# Reading an Interface: A Minibinder for a Receiver Domain

The target is a response regulator receiver domain-containing protein from Bradyrhizobium. Receiver domains are bacterial signaling modules, typically switched by phosphorylation of an aspartate.

Target sequence: MNKKALICVVDDDALLRNSLSNLLRAAGHEVACFESAESFLDSEESDRCDCVVSDIHMPGLSGIDLVERVAEMSDAPKVILITGHPEESWRERAMYSGTAGFLRKPIEAQSLLDIVQRSVDA

The site combines two stretches of the target. One is a helix running from Leu15 to Ala26, with Asp13 in the loop just before it. The other is the loop from Lys105 to Glu108, which leads into a helix beginning with Ala109 and Gln110. The surface is mixed: leucines, an isoleucine and alanines offer nonpolar patches, while Ser19, Asn22 and Gln110 offer polar groups.

The binder is a 66-residue minibinder that meets this site with two helices.

Starting binder sequence: SEEEKKEELKRFKLELAKVVPELVDIVKEMKKKGKSPEEIYETTKPKREVIALMAQVIEQRAKELQ

A model of the two together, with the target as the first chain:
């Protein structure tokens, strides 16, 4: 099933955020963008999005902090974390907190589309 | 629609066309200040990675619209 969904992109890097948004909208998803985890968590979209794509390293709340906060929600969206670091401790924390997956930098466009689609189809 | 998809791609290509010269200017300024190749590589790495992703998006979208 090729399900269209609302994807929220959380990244403090405006160019990366815009690139991810363009890619996901081209695939047919609705996209809402946020420059911080705090702005996402305060938004109306946090209650209704199907999937969150977030960088781990951001000012303020990290992507790992975001996963922990989202896990407290009654109908939590799937979370995909973007990382430039292959640290095992992040993976263990994120898996325990319910993350749907990881995507390593540099981001490969088809890999992002595949992981997002699997997350929204599940 | 197909026309909406073509227009989105056009705007995205224009965005890339603006970003590449910005990266070139950063490299030129760092060389002018005597920064090492390693410093230049590390400083520019995030922007180079995003540019590579933008190019992939454009290539993928162009294939779909052929």

In helix 1 of the starting binder, Phe12 rests against the target's Ser19 and Asn22, Glu15 hydrogen-bonds to the target's Asn18, and Val19 meets the target's Leu15. In helix 2, Glu49, Val50, Leu53, Gln56, Val57, Gln60 and Arg61 line the rest of the contact surface.

Both the structures and the outcomes below are computed; nothing here is a measured affinity. Each step tests one or more substitutions on the reference, meaning the best design so far.

## Step 1: K47F

Problem: Lys47 lies near the start of the binder's helix 2. What happens when this long, positively charged side chain becomes a flat aromatic one?

Solution: K47F is predicted to diminish binding, so the starting design remains the reference. Lys47 only grazes the target's Leu15, and the model gives no trustworthy placement for Phe47. The lost positive charge may matter more than that slight contact suggests, but this is an inference.

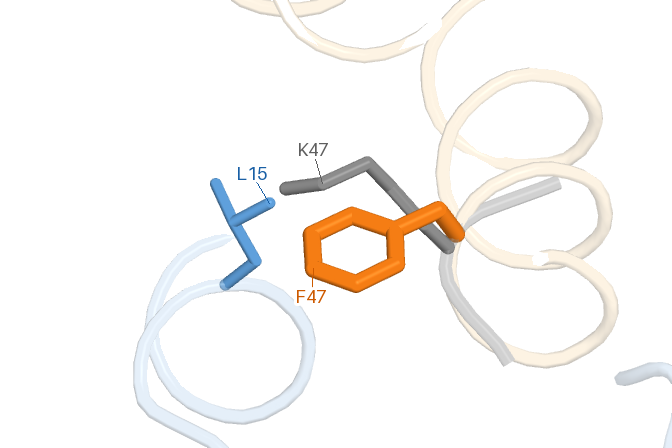
Close-up of K47F laid onto the earlier design's pose, with the old side chain in gray, the new one in orange and the target's Leu15 in blue. Each close-up shows one of several predicted models, with close polar atoms joined by dashes; a bond that most other predictions lack is treated as absent in the text.

## Step 2: K10R

Problem: Lys10 is in the binder's helix 1. Does it matter if one positively charged side chain replaces another?

Solution: K10R is a better predicted binder and becomes the reference. The contacts do not explain why. Neither Lys10 nor Arg10 holds a lasting contact with the target, and elsewhere two contacts disappear: binder Gln56 against the target's Glu108, and binder Gln60's hydrogen bond to the target's Gln110. The positive charge is kept, but that alone does not account for a gain.

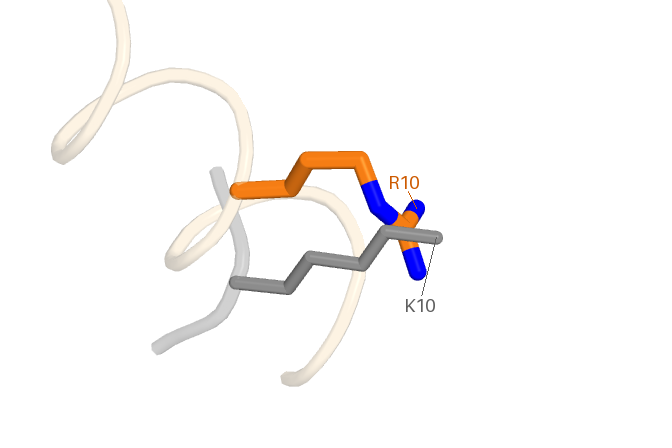
Close-up of K10R, with no target residue close enough to be drawn.

## Step 3: E8F + E49A

Problem: Two glutamates change together, Glu8 in helix 1 to phenylalanine and Glu49 in helix 2 to alanine. Can the binder spare both negative charges?

Solution: The pair makes a far poorer predicted binder, and the reference stays with K10R. Before the change, Glu8 has no lasting contact with the target, while Glu49 sits against the target's Pro106. Afterward, neither new side chain has a reliable modeled position. The loss of two negative charges may contribute, but this step cannot divide the blame between them.

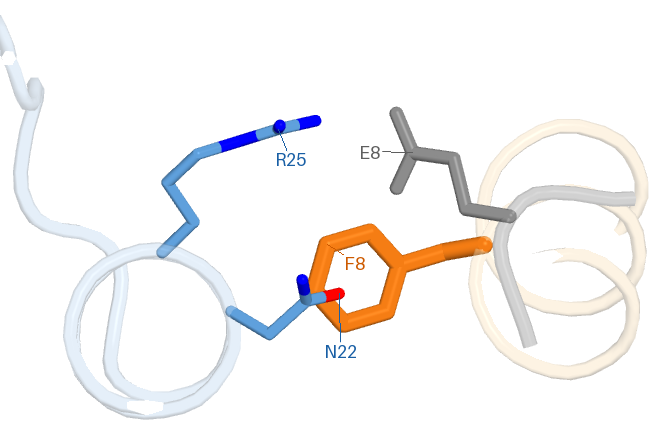
Close-up of E8F laid onto the earlier design's pose, with the target's Asn22 and Arg25.

## Step 4: V57I

Problem: Val57 is in the second half of helix 2. What does a slightly larger nonpolar side chain do here?

Solution: V57I is predicted to boost binding, and it is carried forward. In the reference, Val57 touches the target's Asn22 and Leu23; Ile57 keeps Leu23 and meets Ser19 instead of Asn22. Nearby, binder Met54 gains contact with the target's Leu15, while binder Leu53 gives up Ser19. A plausible reading is that the extra nonpolar bulk suits the surface around Leu23.

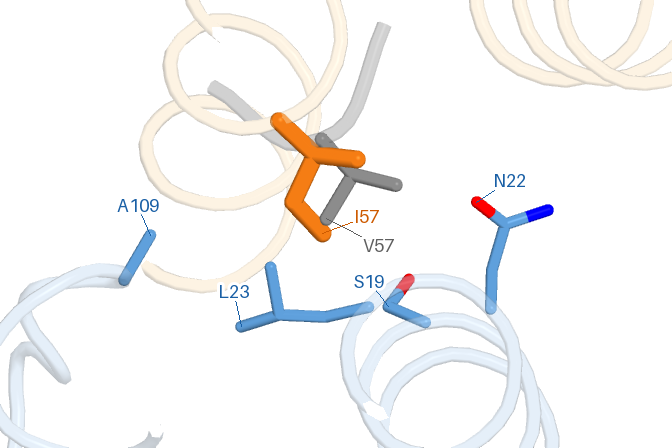
Close-up of V57I, with the target's Ser19, Asn22, Leu23 and Ala109.

## Step 5: R61Y

Problem: Arg61 lies toward the end of helix 2. Can a tyrosine, which is also large and able to hydrogen-bond, stand in for it?

Solution: R61Y is a poorer predicted binder, so the reference does not change. The listed contacts are no help: Arg61 and Tyr61 both hydrogen-bond to the target's Asn22 and rest on its Ala26. What clearly differs is charge, and losing arginine's positive charge may be the cost.

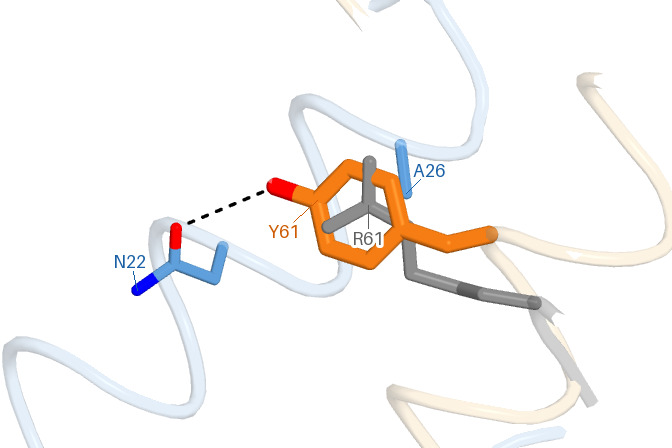
Close-up of R61Y, with the target's Asn22 and Ala26.

## Step 6: F12T

Problem: Phe12 is in the middle of helix 1. How much depends on its size, if a small, polar threonine takes over?

Solution: A great deal, according to the model: F12T is predicted to diminish binding strongly, and the reference stands. Phe12 covers the target's Ser19 and Asn22, whereas Thr12 has no dependable modeled position. Threonine offers much less nonpolar surface, which probably leaves this part of the interface poorly filled.

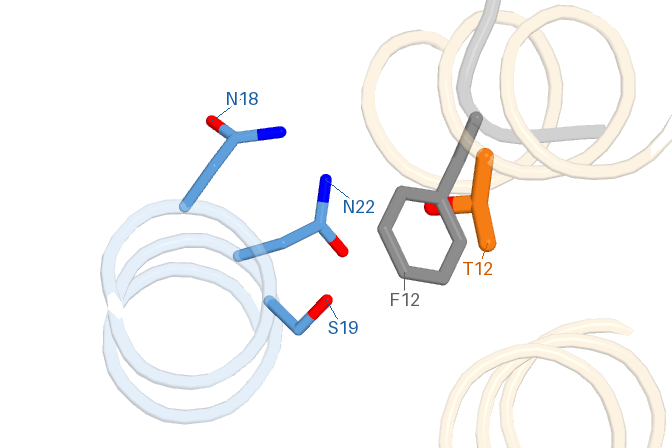
Close-up of F12T laid onto the earlier design's pose, with the target's Asn18, Ser19 and Asn22.

## Step 7: E15Y + E49P

Problem: Glu15 in helix 1 becomes tyrosine while Glu49 in helix 2 becomes proline. Does the binder tolerate both?

Solution: This double substitution is a much poorer predicted binder, and the reference is kept. Glu15 had rested on the target's Leu15 and hydrogen-bonded to its Asn18, and Glu49 had sat against Pro106. The model places neither replacement with confidence. Proline generally disrupts helices, so it is a reasonable suspect, but the two effects remain tangled.

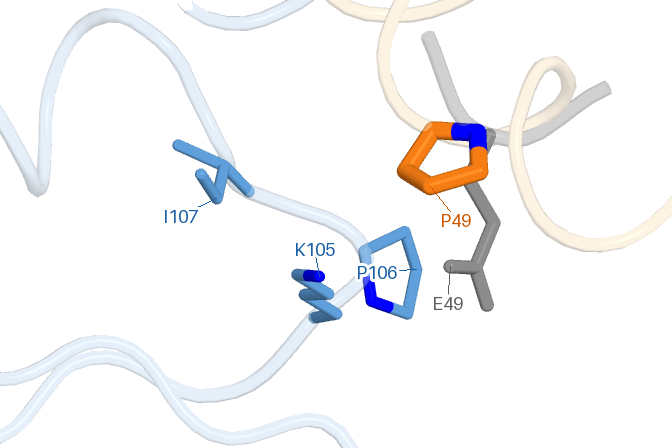
Close-up of E49P laid onto the earlier design's pose, with the target's Lys105, Pro106 and Ile107.

## Step 8: E15D + E49L

Problem: Now Glu15 keeps its charge but shortens to aspartate, while Glu49 becomes leucine. Is this gentler pair acceptable?

Solution: Predicted binding again falls sharply, leaving the reference as it was. The contacts at stake are the same: Glu15 with the target's Leu15 and Asn18, and Glu49 with its Pro106. Neither Asp15 nor Leu49 has a trustworthy placement. Leucine removes the charge at position 49, a possible cause, though the shortened residue 15 may also contribute.

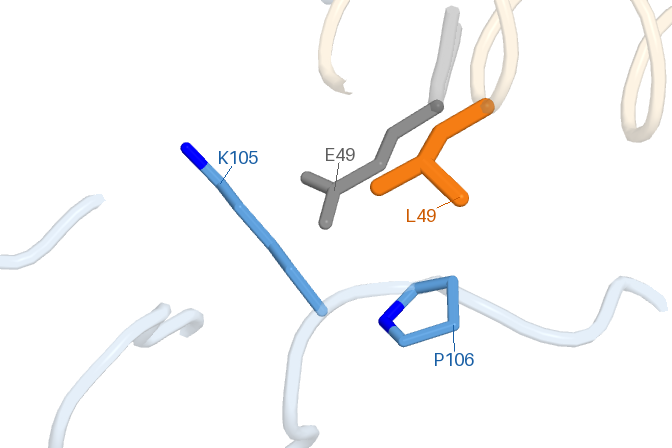
Close-up of E49L, with the target's Lys105 and Pro106.

## Step 9: E49Y

Problem: Here Glu49 changes alone. Would a large aromatic side chain with a hydroxyl group suit its place near the target's loop?

Solution: E49Y is a far poorer predicted binder, and the reference holds. With no partner substitution, the loss belongs to position 49 itself. Glu49 touches the target's Pro106; Tyr49 has no reliable position. Since the target's Lys105 is next to that proline in sequence, a negative charge may be favorable here, although no direct contact with the lysine is listed.

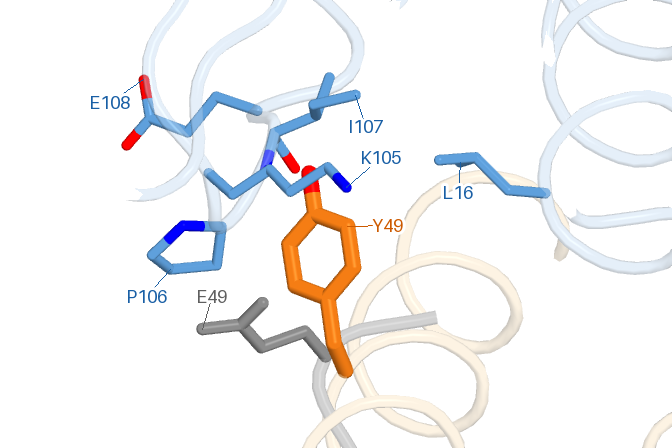
Close-up of E49Y laid onto the earlier design's pose, with the target's Leu16, Lys105, Pro106, Ile107 and Glu108.

## Step 10: E8D + V50T

Problem: Glu8 in helix 1 shortens to aspartate, and Val50 in helix 2 becomes threonine, which is similar in size but more polar. What do these two modest changes do together?

Solution: Together they are predicted to boost binding by a large margin, and both enter the reference. Glu8 only brushes the target's Arg25, while Asp8 hydrogen-bonds to its Asn22. Thr50 keeps the contacts of Val50 with the target's Leu15 and Leu16. The new hydrogen bond is the visible difference, but nothing here separates its contribution from that of the threonine.

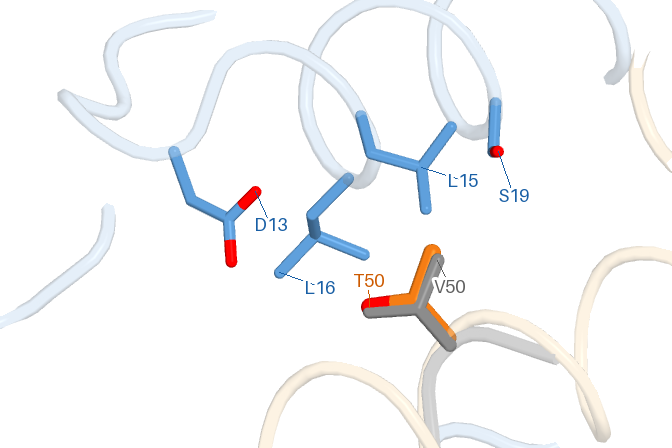
Close-up of V50T, with the target's Asp13, Leu15, Leu16 and Ser19.

## Step 11: L53Y

Problem: Leu53 is near the middle of helix 2. Is there room for a tyrosine in its place?

Solution: L53Y is a far poorer predicted binder, so the reference is unchanged. Leu53 nestles against the target's Ile107 and Ala109, and Tyr53 finds no dependable pose. Tyrosine is both bulkier and more polar, which probably fits poorly where a compact nonpolar side chain was meeting nonpolar neighbors.

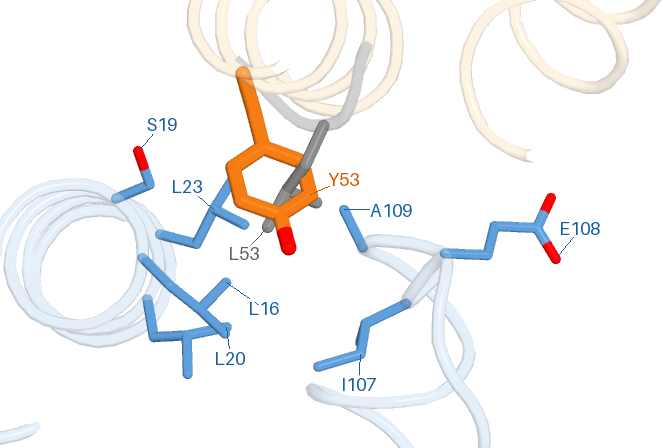
Close-up of L53Y, with the target's Leu16, Ser19, Leu20, Leu23, Ile107, Glu108 and Ala109.

## Step 12: D8M + R61L

Problem: Asp8 becomes methionine and Arg61 becomes leucine. Can nonpolar side chains replace two charged ones, one on each helix?

Solution: The exchange is predicted to diminish binding severely, and the reference stays put. Asp8 and Arg61 each hydrogen-bond to the target's Asn22, and both bonds vanish. Met8 does reach the target's Arg25 and Ala26, but Leu61 merely skims Ala26. Binder Glu15 also gains contact with the target's Leu15. Losing polar, charged groups near Asn22 may outweigh these gains, though the two substitutions cannot be judged apart.

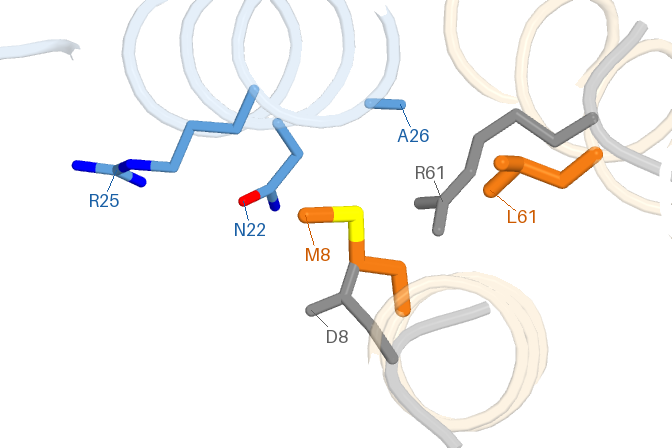
Close-up of D8M and R61L, with the target's Asn22, Arg25 and Ala26.

## Step 13: R61K

Problem: At position 61, does it matter whether the positive charge sits on an arginine or a lysine?

Solution: Hardly at all: R61K leaves predicted binding about level, and the reference keeps Arg61. The contacts do thin out. Lys61 lightly touches the target's Asn22 and Ala26, where Arg61 had a hydrogen bond and firmer contact, and binder Asp8 loses its bond to Asn22. Binder Gln56 gains contact with the target's Glu108. The retained positive charge may help explain why so little changes.

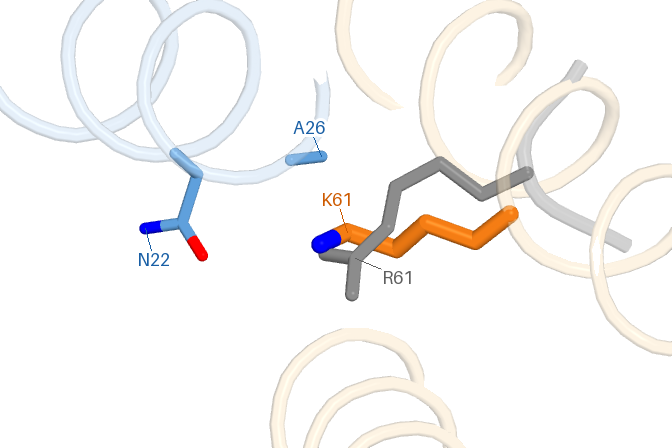
Close-up of R61K, with the target's Asn22 and Ala26.

## Step 14: E49F

Problem: Position 49 changes alone again, this time to phenylalanine. Does a purely nonpolar aromatic ring suit the target's proline?

Solution: E49F is a much poorer predicted binder, and the reference survives. Glu49's contact with the target's Pro106 gives way to a side chain without a confident placement. An aromatic ring beside a proline can be favorable in general, yet here the missing negative charge seems the likelier issue.

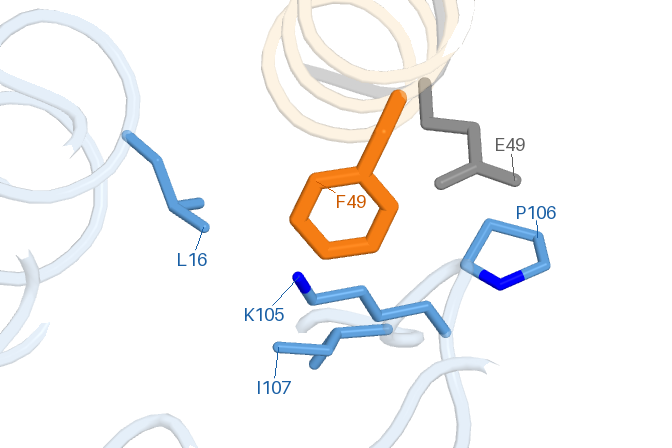
Close-up of E49F, with the target's Leu16, Lys105, Pro106 and Ile107.

## Step 15: F12Y + E15D

Problem: In helix 1, Phe12 gains a hydroxyl group as tyrosine, and Glu15 shortens to aspartate. Is a slightly more polar helix an advantage?

Solution: This pair is a poorer predicted binder, and the reference remains. Tyr12 gains a hydrogen bond to the target's Ser19 and still rests on Asn22. Asp15, however, loses even the light touch that Glu15 had on the target's Leu15, and binder Asp8 drops its bond to Asn22. The added polarity at position 12 may not repay its cost, but the shared change at position 15 leaves that uncertain.

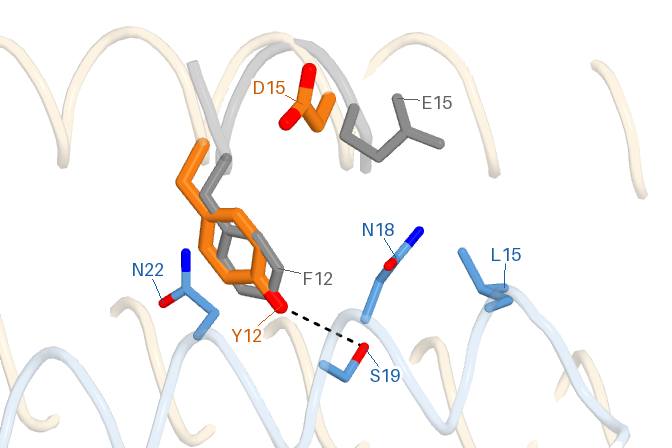
Close-up of F12Y and E15D, with the target's Leu15, Asn18, Ser19 and Asn22.

## Step 16: L53R

Problem: Leu53 is tested once more, now as a long, positively charged arginine. Could the charge find a partner?

Solution: The model suggests not: L53R is a far poorer predicted binder, and Leu53 stays in the reference. The leucine's contacts with the target's Ile107 and Ala109 are replaced by a side chain with no settled position. Placing a charge among nonpolar neighbors is a likely penalty.

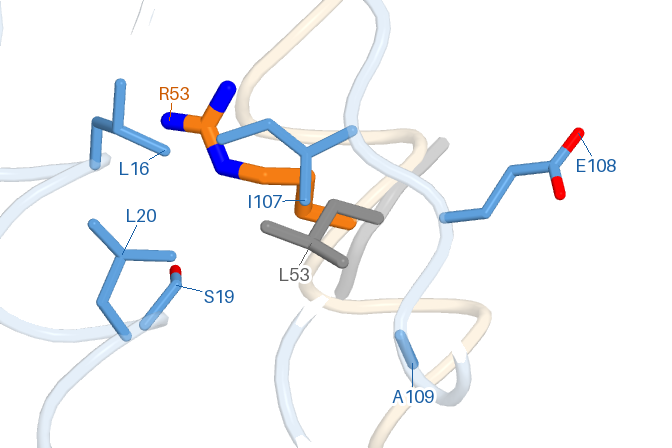
Close-up of L53R laid onto the earlier design's pose, with the target's Leu16, Ser19, Leu20, Ile107, Glu108 and Ala109.

## Step 17: Q60I + E64N

Problem: Near the end of helix 2, Gln60 becomes isoleucine and Glu64 becomes asparagine. Is it worth trading a polar side chain for a nonpolar one at position 60?

Solution: The combination is a better predicted binder, and both substitutions join the reference. Gln60's hydrogen bond to the target's Gln110 is lost, while Ile60 settles against Ala109. Position 64 has no lasting target contact before or after. Nonpolar contact with the alanine may be worth more than the lost bond, although a contribution from E64N cannot be excluded.

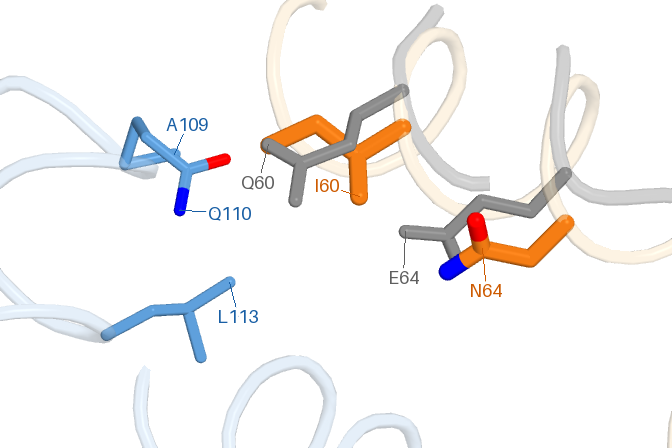
Close-up of Q60I and E64N, with the target's Ala109, Gln110 and Leu113.

## Step 18: K47A + R61Y

Problem: Lys47 becomes alanine and Arg61 becomes tyrosine, at opposite ends of helix 2. How does the binder fare without either positive charge?

Solution: It becomes a far poorer predicted binder, so the reference is retained. Tyr61 hydrogen-bonds to the target's Asn22, including its backbone, and still meets Ala26. Binder Glu15 gains a hydrogen bond to the target's Asn18. Against that, Lys47's faint touch on Leu15 is gone and binder Ile60 loses Ala109. These contacts do not readily explain so large a drop; the loss of two positive charges is a possible factor.

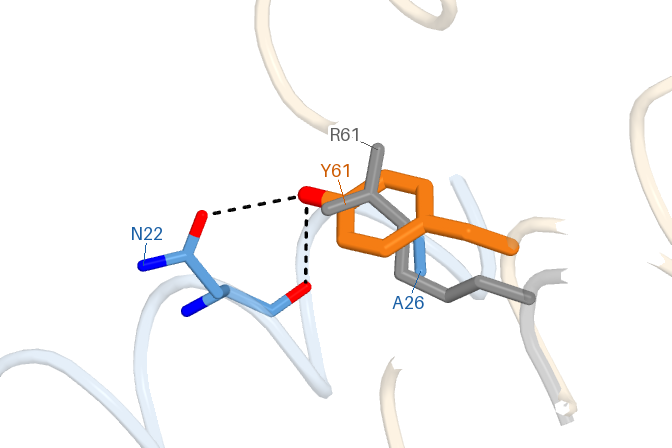
Close-up of R61Y, with the target's Asn22 and Ala26.

## Step 19: D8A + F12L

Problem: In helix 1, Asp8 becomes alanine and Phe12 becomes leucine. Are the acid and the aromatic ring both essential?

Solution: Apparently not as a pair, since predicted binding is essentially unchanged; the reference is not replaced. Asp8 was only skimming the target's Asn22, and Ala8 makes no lasting contact. Leu12 keeps Asn22 but gives up Ser19. Binder Arg61 gains a hydrogen bond to the backbone of Asn22, while binder Ile60 loses Ala109. Leucine is still sizable and nonpolar, which may be enough at position 12.

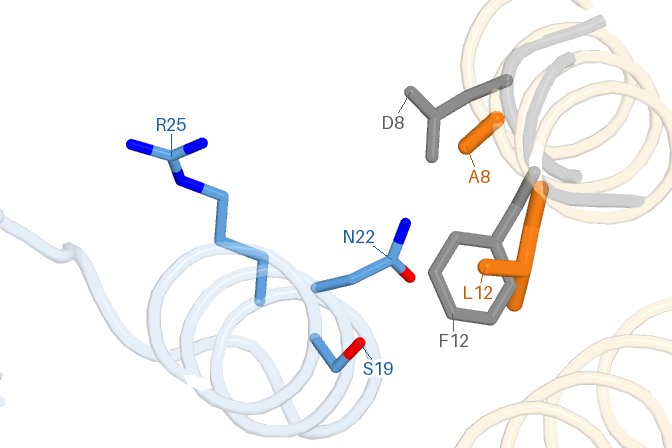
Close-up of F12L and D8A, with the target's Ser19, Asn22 and Arg25.

## The best design

The best predicted binder is the reference set at step 17. It carries K10R, V57I, E8D, V50T, Q60I and E64N, and is a far better predicted binder than the starting design. Its modeled interface is confident.

Final binder sequence: SEEEKKEDLRRFKLELAKVVPELVDIVKEMKKKGKSPEEIYETTKPKRETIALMAQIIEIRAKNLQ

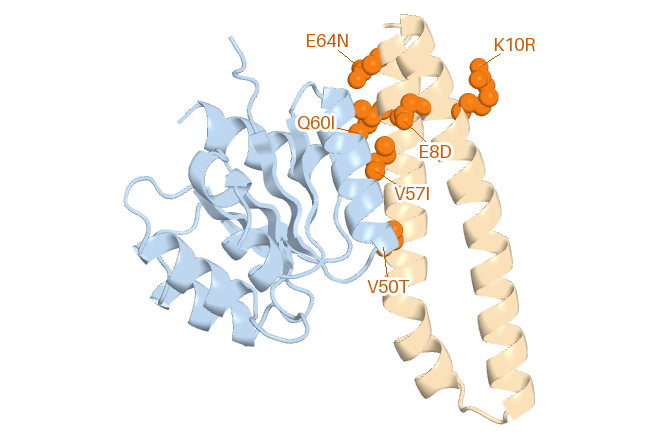
The whole final complex, with the target in pale blue, the binder in pale orange and the side chains that differ from the start shown as orange spheres.

## What this target wants from a binder

The predictions favor a nonpolar core on helix 2. Leu53 sits against the target's Ile107 and Ala109, and both tyrosine and arginine fare far worse there, so avoid bulky polar or charged replacements. Isoleucine at position 57, against the target's Ser19 and Leu23, is favored over valine. Isoleucine at position 60, against Ala109, looks favorable too, though it arrived together with E64N. Met54 adds contact with Leu15.

On helix 1, position 12 favors a sizable nonpolar side chain over the target's Ser19 and Asn22. Threonine is strongly disfavored, while leucine looks tolerable in combination with D8A. Tyrosine was tried only alongside E15D, so its poorer result is less clear. Val19, which meets Leu15, was never varied.

Charge matters at the edges. Keep Glu49 beside the target's Pro106: tyrosine and phenylalanine each do far worse alone, and alanine, proline and leucine do so in pairs. At position 61, near Asn22 and Ala26, the predictions favor a positive charge, with arginine and lysine about equal and tyrosine poorer. Lys47 is also best left alone, despite its faint contact.

Some lessons stay open. Asp8 and Thr50 brought a large predicted gain together, but their shares are unknown, and the later D8A + F12L result suggests that Asp8 may not be essential. Thr50 does show that a threonine can sit against Leu15 and Leu16. The benefit of Arg10 has no explanation in the contacts, and Glu15 was never tested alone.